# Nanobody swaps against a DUF1573 domain-containing protein

The target is a DUF1573 domain-containing protein from Kiritimatiellota.

Target sequence: MMKRMVFLLAALLLPMLGKAVQGYKLVCDAPVYNFGTVDQTAVITNVFILRNEGDLTFPFKYIHTSCGCTKGRLEKRMIGPGEEVKLTAVYKAKNRSGRQKKSLRVIPMDSAEPAIVLYLEGFVNAP

Starting nanobody, numbered sequentially along the chain: DVQLQASGGGSVQAGGSLRLSCVASQNIFDNYTFGWYRQVPGSQRERVALIYKGVTIYAGSVEGRFTISRDNAKNSIYLQMNNLKPEDSAVYYCRAINNVSYWGQGTQVTVSS

Predicted starting complex, target first:
Amino acid sequence: MMKRMVFLLAALLLPMLGKAVQGYKLVCDAPVYNFGTVDQTAVITNVFILRNEGDLTFPFKYIHTSCGCTKGRLEKRMIGPGEEVKLTAVYKAKNRSGRQKKSLRVIPMDSAEPAIVLYLEGFVNAP
Amino acid sequence: DVQLQASGGGSVQAGGSLRLSCVASQNIFDNYTFGWYRQVPGSQRERVALIYKGVTIYAGSVEGRFTISRDNAKNSIYLQMNNLKPEDSAVYYCRAINNVSYWGQGTQVTVSS
Repeated sequence: MMKRMVFLLAALLLPMLGKAVQGYKLVCDAPVYNFGTVDQTAVITNVFILRNEGDLTFPFKYIHTSCGCTKGRLEKRMIGPGEEVKLTAVYKAKNRSGRQKKSLRVIPMDSAEPAIVLYLEGFVNAP
Repeated sequence: DVQLQASGGGSVQAGGSLRLSCVASQNIFDNYTFGWYRQVPGSQRERVALIYKGVTIYAGSVEGRFTISRDNAKNSIYLQMNNLKPEDSAVYYCRAINNVSYWGQGTQVTVSS
């Protein structure tokens, strides 16, 4: 009895899981890193863990950042289905002050749209 | 705007070869991705091959048989198709991708048993 009801509930969920198969799909459990409050001497580094939950290889092209103060480096150029990779993001607070929110847009070879957008955010003390 | 003109399609027996060409109306810049896609009527257009700064990616169904290449001096992108199968029959489209996406007109490839 209970095993048959579990199968019926699983069957109702399968259509939603099937819609997640749409080529490559980059996900990150923690796409926003809050570096808190820092001084202008700070250099902030965070490692984002990205996973391809799709069934097509993700073809990395480049990372577009919102300012030259922020740089990102993706560990691999090709991310296979189910594979996890590291994206290292570096933010330099020099000559910045106030609230900061810096984006890193991960651009694939086969689209002008980012596959995922990551953020470094926080507050930089005035000198 | 980039305009793309694909050519080189045709009919061939299974096991044969074809070479598709795609000529761009402007100089091909290093920051563009180029690709070949194919479509059978009633289906979605599928990614066959990509090239960006010498890095190439292929669909699993064509890997080892198809080769994408580019010649910047001729503003051209190529798809060499070897060991063709009836399943490769489709309209083939070239694509250029930068901040926007540009598509060429299709060229028909028909592979008979």

All structures and binding effects here are computed predictions, and none has been tested in the lab.

## Step 1: Y to R at position 52, N to Q at 98, V to L at 100

The binder's Y52, in CDR2, packs against the target's K61 and M109. In CDR3, N98 only grazes target A112, and V100 makes no steady contact.

The three swaps give a large predicted loss, with no reliable pose to inspect. Arginine would put a positive charge beside target K61, which is a plausible cause, but its effect can't be separated from the other two swaps.

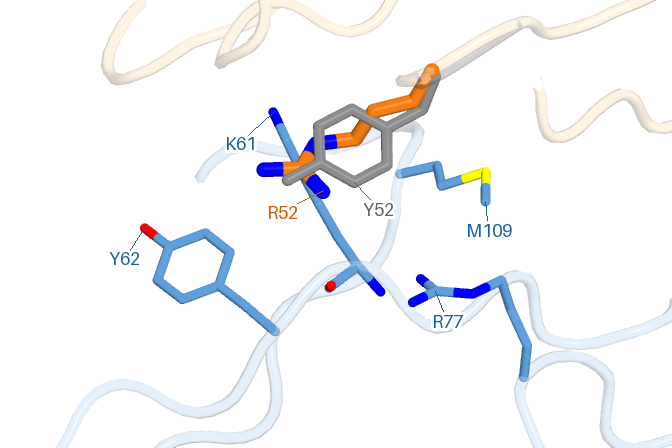
Y to R at position 52, overlaid on the parent's pose near target K61, Y62, R77 and M109, with the old side chain gray, the new one orange and target residues blue. In every panel, a dashed line is a polar contact in that particular model; a bond that most other predictions lack is treated as absent in the text.

## Step 2: Y to H at position 52

This time only the tyrosine lying against target K61 and M109 changes.

The result is a predicted loss, and the binder's placement is again uncertain. Histidine is aromatic too, but smaller and more polar, so it probably covers the hydrocarbon parts of lysine and methionine less well.

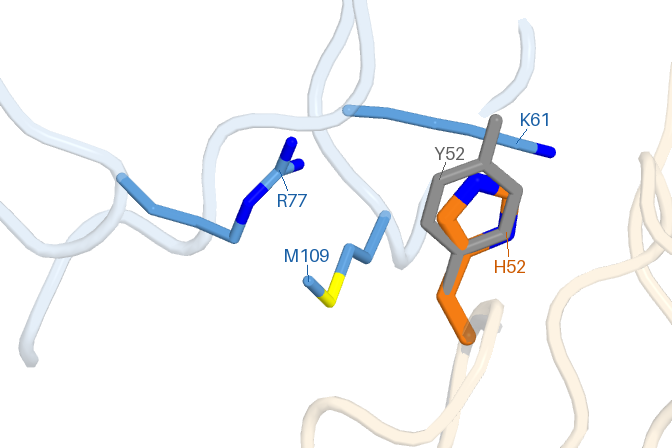
Y to H at position 52, overlaid on the parent's pose near target K61, R77 and M109.

## Step 3: I to A at position 57

The binder's I57, also in CDR2, rests on a nonpolar patch formed by target P59, M78 and M109.

Predicted binding drops, and no dependable pose emerges. Alanine's lone methyl group likely leaves too much of that patch uncovered.

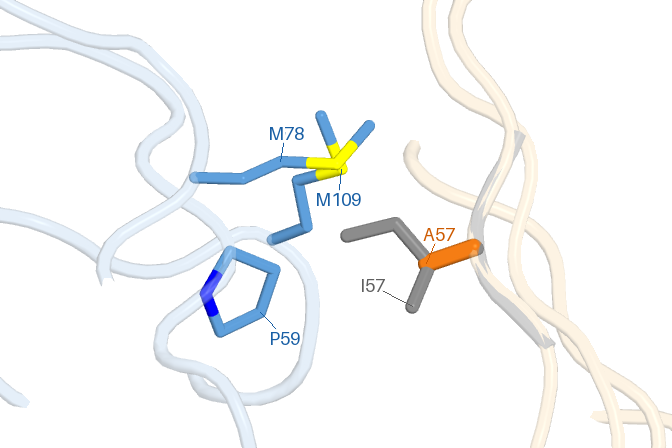
I to A at position 57, overlaid on the parent's pose near target P59, M78 and M109.

## Step 4: L to N at position 50, Y to I at 52, N to A at 99

The binder's L50, in CDR2, sits against target P59, M109 and D110. Y52 still covers target K61 and M109, while N99 in CDR3 just brushes target A112.

Together these bring a large predicted loss and no trustworthy pose. A polar amide at 50 and the missing ring at 52 could each weaken the packing around target M109, though neither is tested alone here.

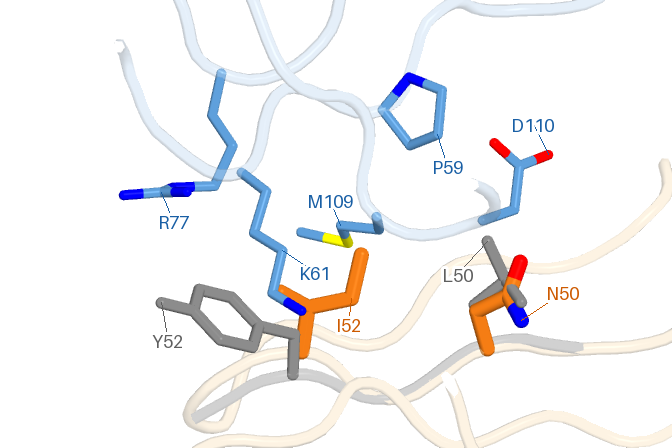
Y to I at position 52 and L to N at 50, overlaid on the parent's pose near target P59, K61, R77, M109 and D110.

## Step 5: Y to W at position 52

The binder's tyrosine over target K61 and M109 is exchanged for a larger aromatic residue.

This is a predicted gain, and the variant becomes the parent. W52 packs on target K61 but no longer on M109, so the benefit may come from a better fit to the lysine. A broad indole face suits both lysine's hydrocarbon chain and its positive charge. That reading also fits the losses in variants carrying H, I or R here.

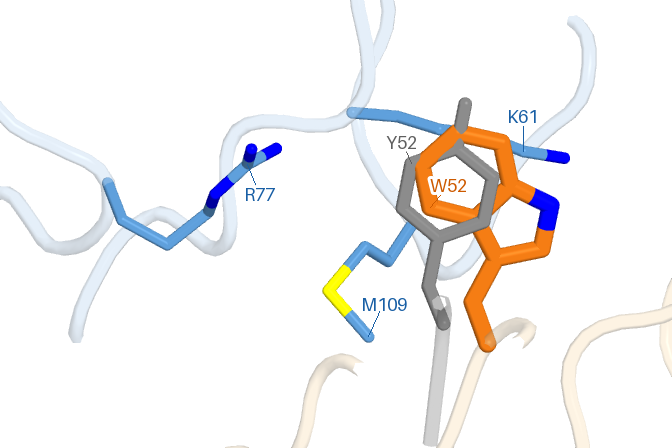
Y to W at position 52, with target K61, R77 and M109.

## Step 6: I to F at position 57

The binder's I57 is still the residue covering target P59, M78 and M109.

Phenylalanine yields a predicted gain and joins W52 in the parent. The ring keeps target P59 and M78, gives up M109 and reaches T57. Nearby, binder V55 picks up target M109 and W52 picks up target Y62, while framework residue R47 loses target L56. Aromatic rings pack well against proline and methionine, and alongside the alanine result this suggests that the patch rewards a large hydrophobic side chain.

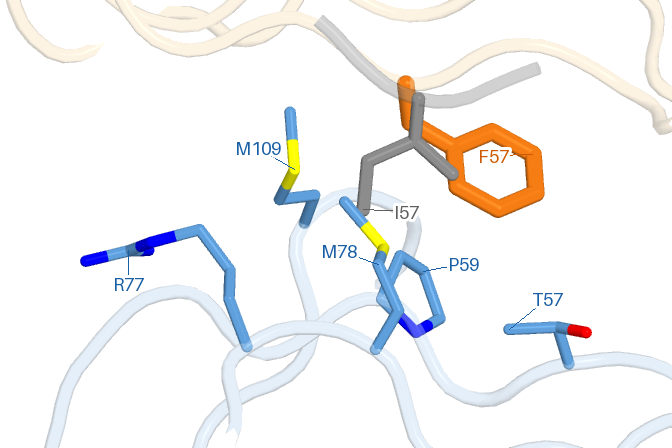
I to F at position 57, with target T57, P59, R77, M78 and M109.

## Step 7: G to D at position 54

The binder's G54 lies in CDR2 but has no consistent contact with the target.

Predicted binding is essentially unchanged, so the parent keeps its glycine. The aspartate finds no steady partner either, which probably explains why the added charge matters so little.

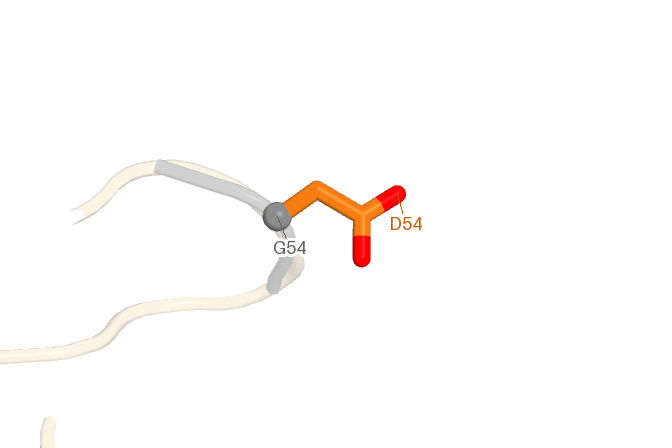
G to D at position 54, with the parent overlaid on the variant's pose and no target residue near enough to draw.

## Step 8: L to D at position 50, I to L at 51, F to M at 57

On the binder, L50 contacts target P59, M109 and D110, I51 barely reaches target M109, and F57 covers target T57, P59 and M78.

A large predicted loss follows, with no convincing pose. Aspartate at 50 is a reasonable suspect, since it would put a negative charge against nonpolar residues and next to target D110. Losing the ring at 57 could contribute as well.

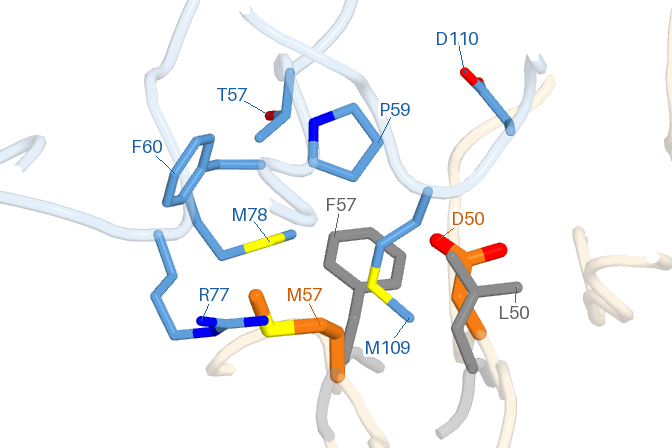
F to M at position 57 and L to D at 50, with target T57, P59, F60, R77, M78, M109 and D110.

## Step 9: L to F at position 50, I to N at 51, N to Q at 99

The binder's L50 spans target P59, M109 and D110. I51 and N99 make only glancing contact, with target M109 and A112 respectively.

The combination comes out as a predicted loss. F50 keeps only target D110, while N51 and Q99 remain marginal. Binder W52 loses target Y62 and V55 loses target M109, although R47 regains target L56. Phenylalanine may be the wrong shape for leucine's space, or the polar residue at 51 may unsettle CDR2.

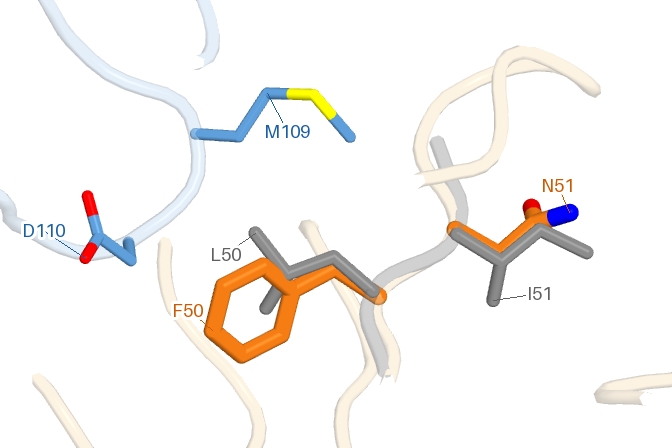
L to F at position 50 and I to N at 51, with the parent overlaid on the variant's pose near target M109 and D110.

## Step 10: V to I at position 55, T to I at 56, V to G at 100

In the binder's CDR2, V55 packs against target R77 and M109, and T56 skims target M78. V100 has no steady partner.

The set produces a predicted gain, and all three swaps go into the parent. I55 and I56 keep their predecessors' contacts, and G100 lightly touches target A112. Meanwhile binder W52 loses target Y62 and F57 loses target P59. Isoleucine's extra carbon might fill the space at 55 better, but the contacts don't explain the gain, and no single swap can be credited.

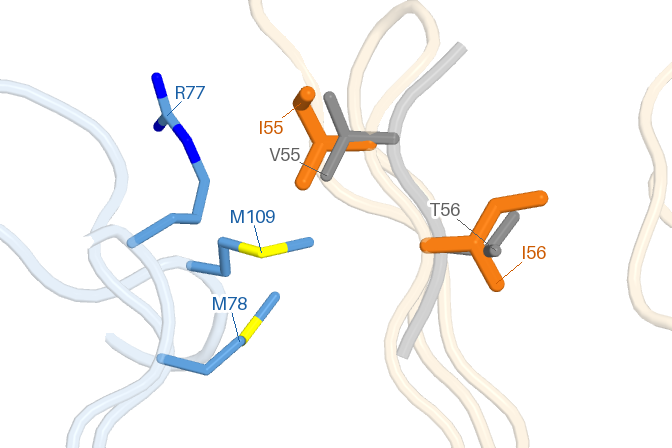
V to I at position 55 and T to I at 56, with the parent overlaid on the variant's pose near target R77, M78 and M109.

## Step 11: G to P at position 100

The binder's newly installed G100 has only that light touch on target A112.

Proline brings a further predicted gain and is carried forward. It makes no steady target contact itself. Elsewhere, binder R47 now packs on target D110 and F57 recovers target P59, while R95 loses its hydrogen bond to the backbone of target D110. The effect is probably indirect: proline restricts the backbone and may hold CDR3 in a more useful shape.

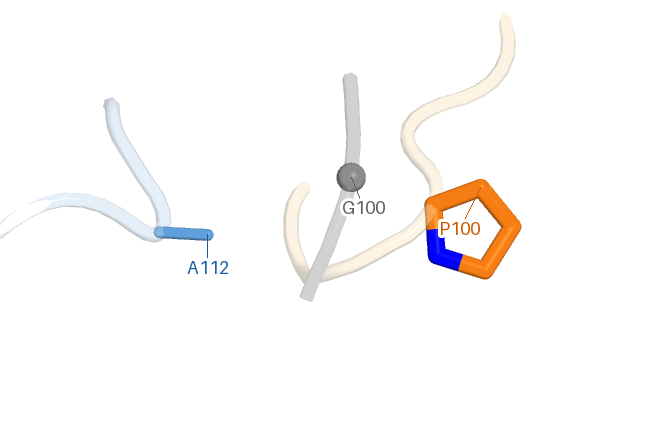
G to P at position 100, with target A112.

## Step 12: I to V at position 97

The binder's I97, in CDR3, lies against target D110 and S111.

There is no clear predicted gain or loss, and the parent stays as it is. Valine keeps both contacts, and binder R95 recovers its hydrogen bond to the target D110 backbone. Either branched side chain seems adequate here, and that hydrogen bond doesn't appear decisive.

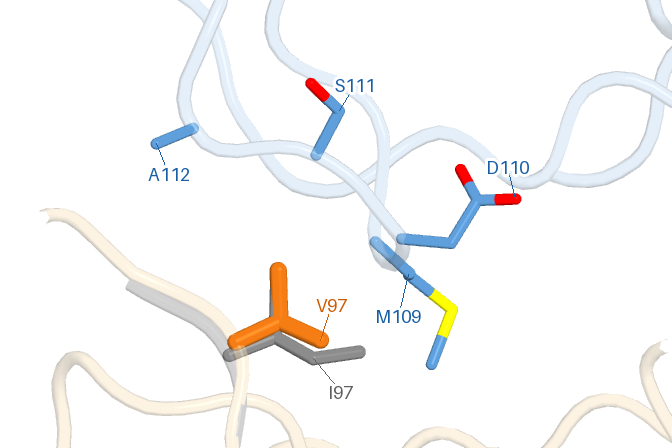
I to V at position 97, with target M109, D110, S111 and A112.

## Step 13: Y to D at position 32, L to F at 50, I to R at 55

The binder's Y32, in CDR1, only grazes target K61. L50 packs on target P59, M109 and D110, and I55 on target R77 and M109.

The predicted loss is large, and the model can't place the binder with confidence. Arginine at 55 would face target R77, inviting repulsion, and F50 has already appeared in one losing variant. The change at 32 may also share the blame.

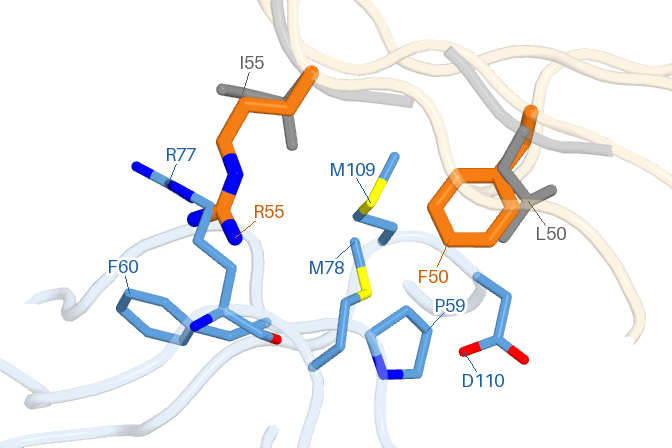
L to F at position 50 and I to R at 55, overlaid on the parent's pose near target P59, F60, R77, M78, M109 and D110.

## Step 14: T to N at position 33

The binder's T33, in CDR1, hydrogen bonds to target K61 and to the backbone of target M109. It also packs against M109.

This one swap causes a large predicted loss and leaves no reliable pose. Asparagine can form hydrogen bonds too, but its polar groups sit farther from the backbone and it lacks threonine's methyl. The site likely depends on that compact pairing of hydroxyl and methyl.

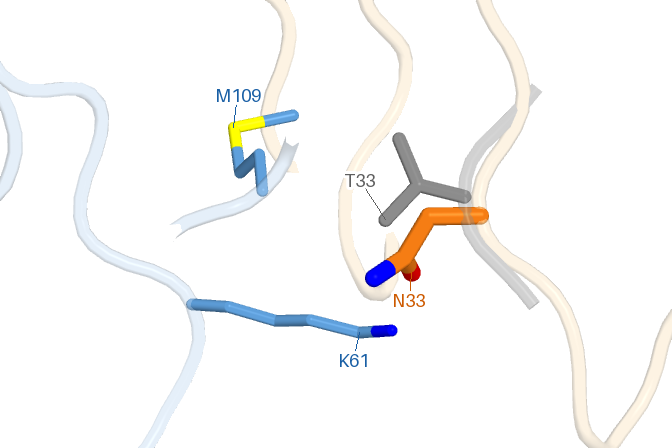
T to N at position 33, overlaid on the parent's pose near target K61 and M109.

## Step 15: Y to W at position 32, W to I at 52, I to R at 55

Binder Y32 is at the fringe of target K61, W52 packs directly on that lysine, and I55 contacts target R77 and M109.

Predicted binding falls sharply, and the pose is unresolved. The variant removes the ring over target K61 and again puts arginine near target R77. Both I52 and R55 occur in earlier large losses, but always alongside other swaps, so their individual costs are unknown.

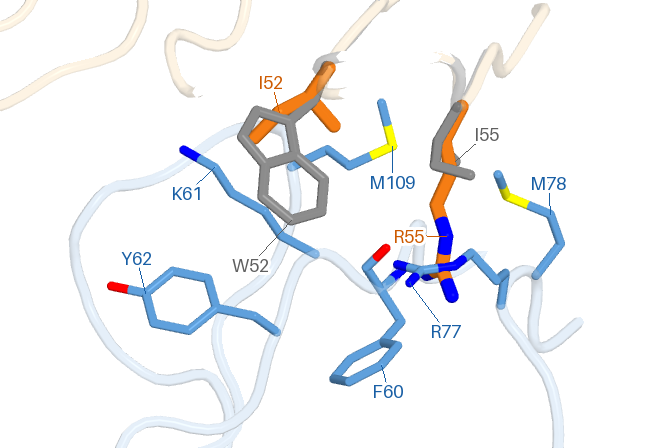
I to R at position 55 and W to I at 52, overlaid on the parent's pose near target F60, K61, Y62, R77, M78 and M109.

## Step 16: I to L at position 51, F to V at 57, N to W at 99

The binder's F57 covers target T57, P59 and M78, while I51 and N99 just brush target M109 and A112 respectively.

The net effect is a predicted loss. V57 contacts target M78 and M109 but misses T57 and P59, and binder R47 also loses target P59. L51 stays marginal. W99 does pack on target A112 and E113, and W52 gains target M109, but these additions evidently don't compensate. Uncovering P59 is a plausible cause, consistent with the earlier loss on shrinking position 57.

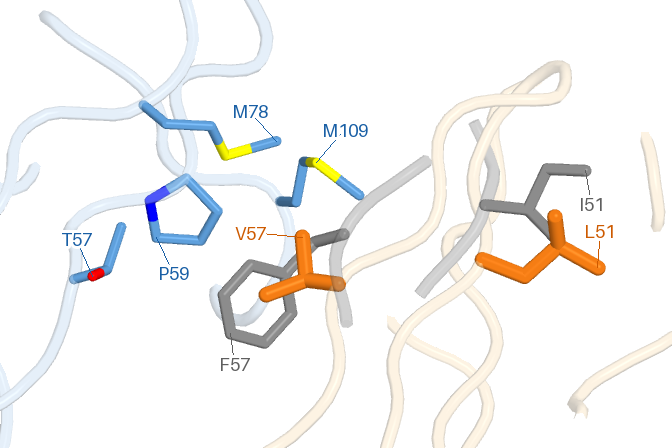
F to V at position 57 and I to L at 51, with target T57, P59, M78 and M109.

## Step 17: Y to G at position 32

The binder's Y32 has just a slight contact with target K61.

Removing its side chain leads to a predicted loss, so the parent keeps the tyrosine. G32 makes no steady contact, and binder L50 loses target P59. Tyrosine may support the shape of CDR1 next to T33, a job that flexible glycine would do poorly.

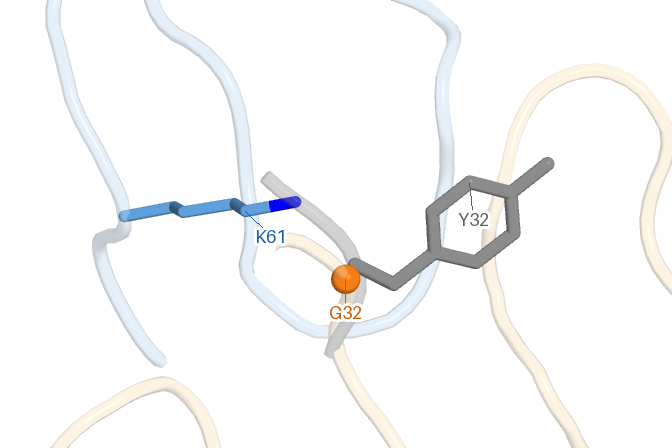
Y to G at position 32, with target K61.

## The best design and what this target wants

The best design is the parent from step 11, carrying W52, I55, I56, F57 and P100. It shows a large predicted gain over the start, and its interface is modeled with confidence.

Final sequence: DVQLQASGGGSVQAGGSLRLSCVASQNIFDNYTFGWYRQVPGSQRERVALIWKGIIFYAGSVEGRFTISRDNAKNSIYLQMNNLKPEDSAVYYCRAINNPSYWGQGTQVTVSS

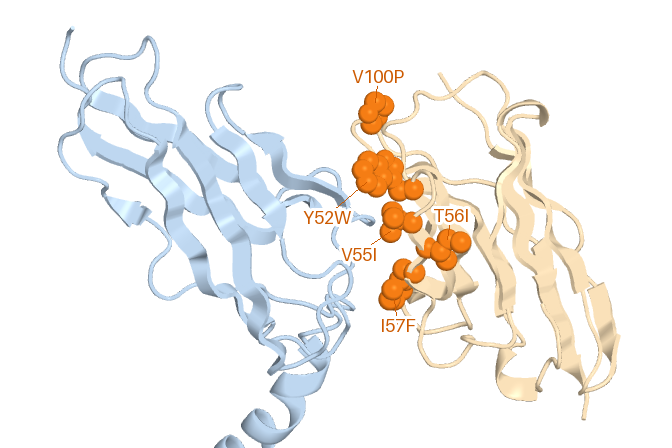
The whole final complex, with the target pale blue, the binder pale orange and side chains that differ from the start as orange spheres.

The predictions favor a hydrophobic CDR2 face over target P59, M78 and M109. On the binder, that means leucine at 50, a large ring such as phenylalanine at 57, and a branched nonpolar residue at 55, between target R77 and M109. Against target K61, tryptophan is the best residue tried at 52.

Polar contacts frame this patch. Binder T33 hydrogen bonds to target K61 and the M109 backbone, and is the position most sensitive to a single swap among those tried. The backbone of binder N31 also bonds to target K61. Framework R47, never varied, forms a salt bridge with target D110 and a hydrogen bond to the target T57 backbone.

In the binder's CDR3, isoleucine or valine at 97 serves against target D110 and S111. Proline at 100 and tyrosine at 32 are favored despite little direct contact, probably for loop shape, while 54 tolerates aspartate.

The predictions argue against asparagine at 33, glycine at 32, and smaller side chains at 52 or 57. On the weaker evidence of combined swaps, they also disfavor polar or bulky replacements for L50, and positive charges at 52 or 55, where the target presents its own K61 and R77.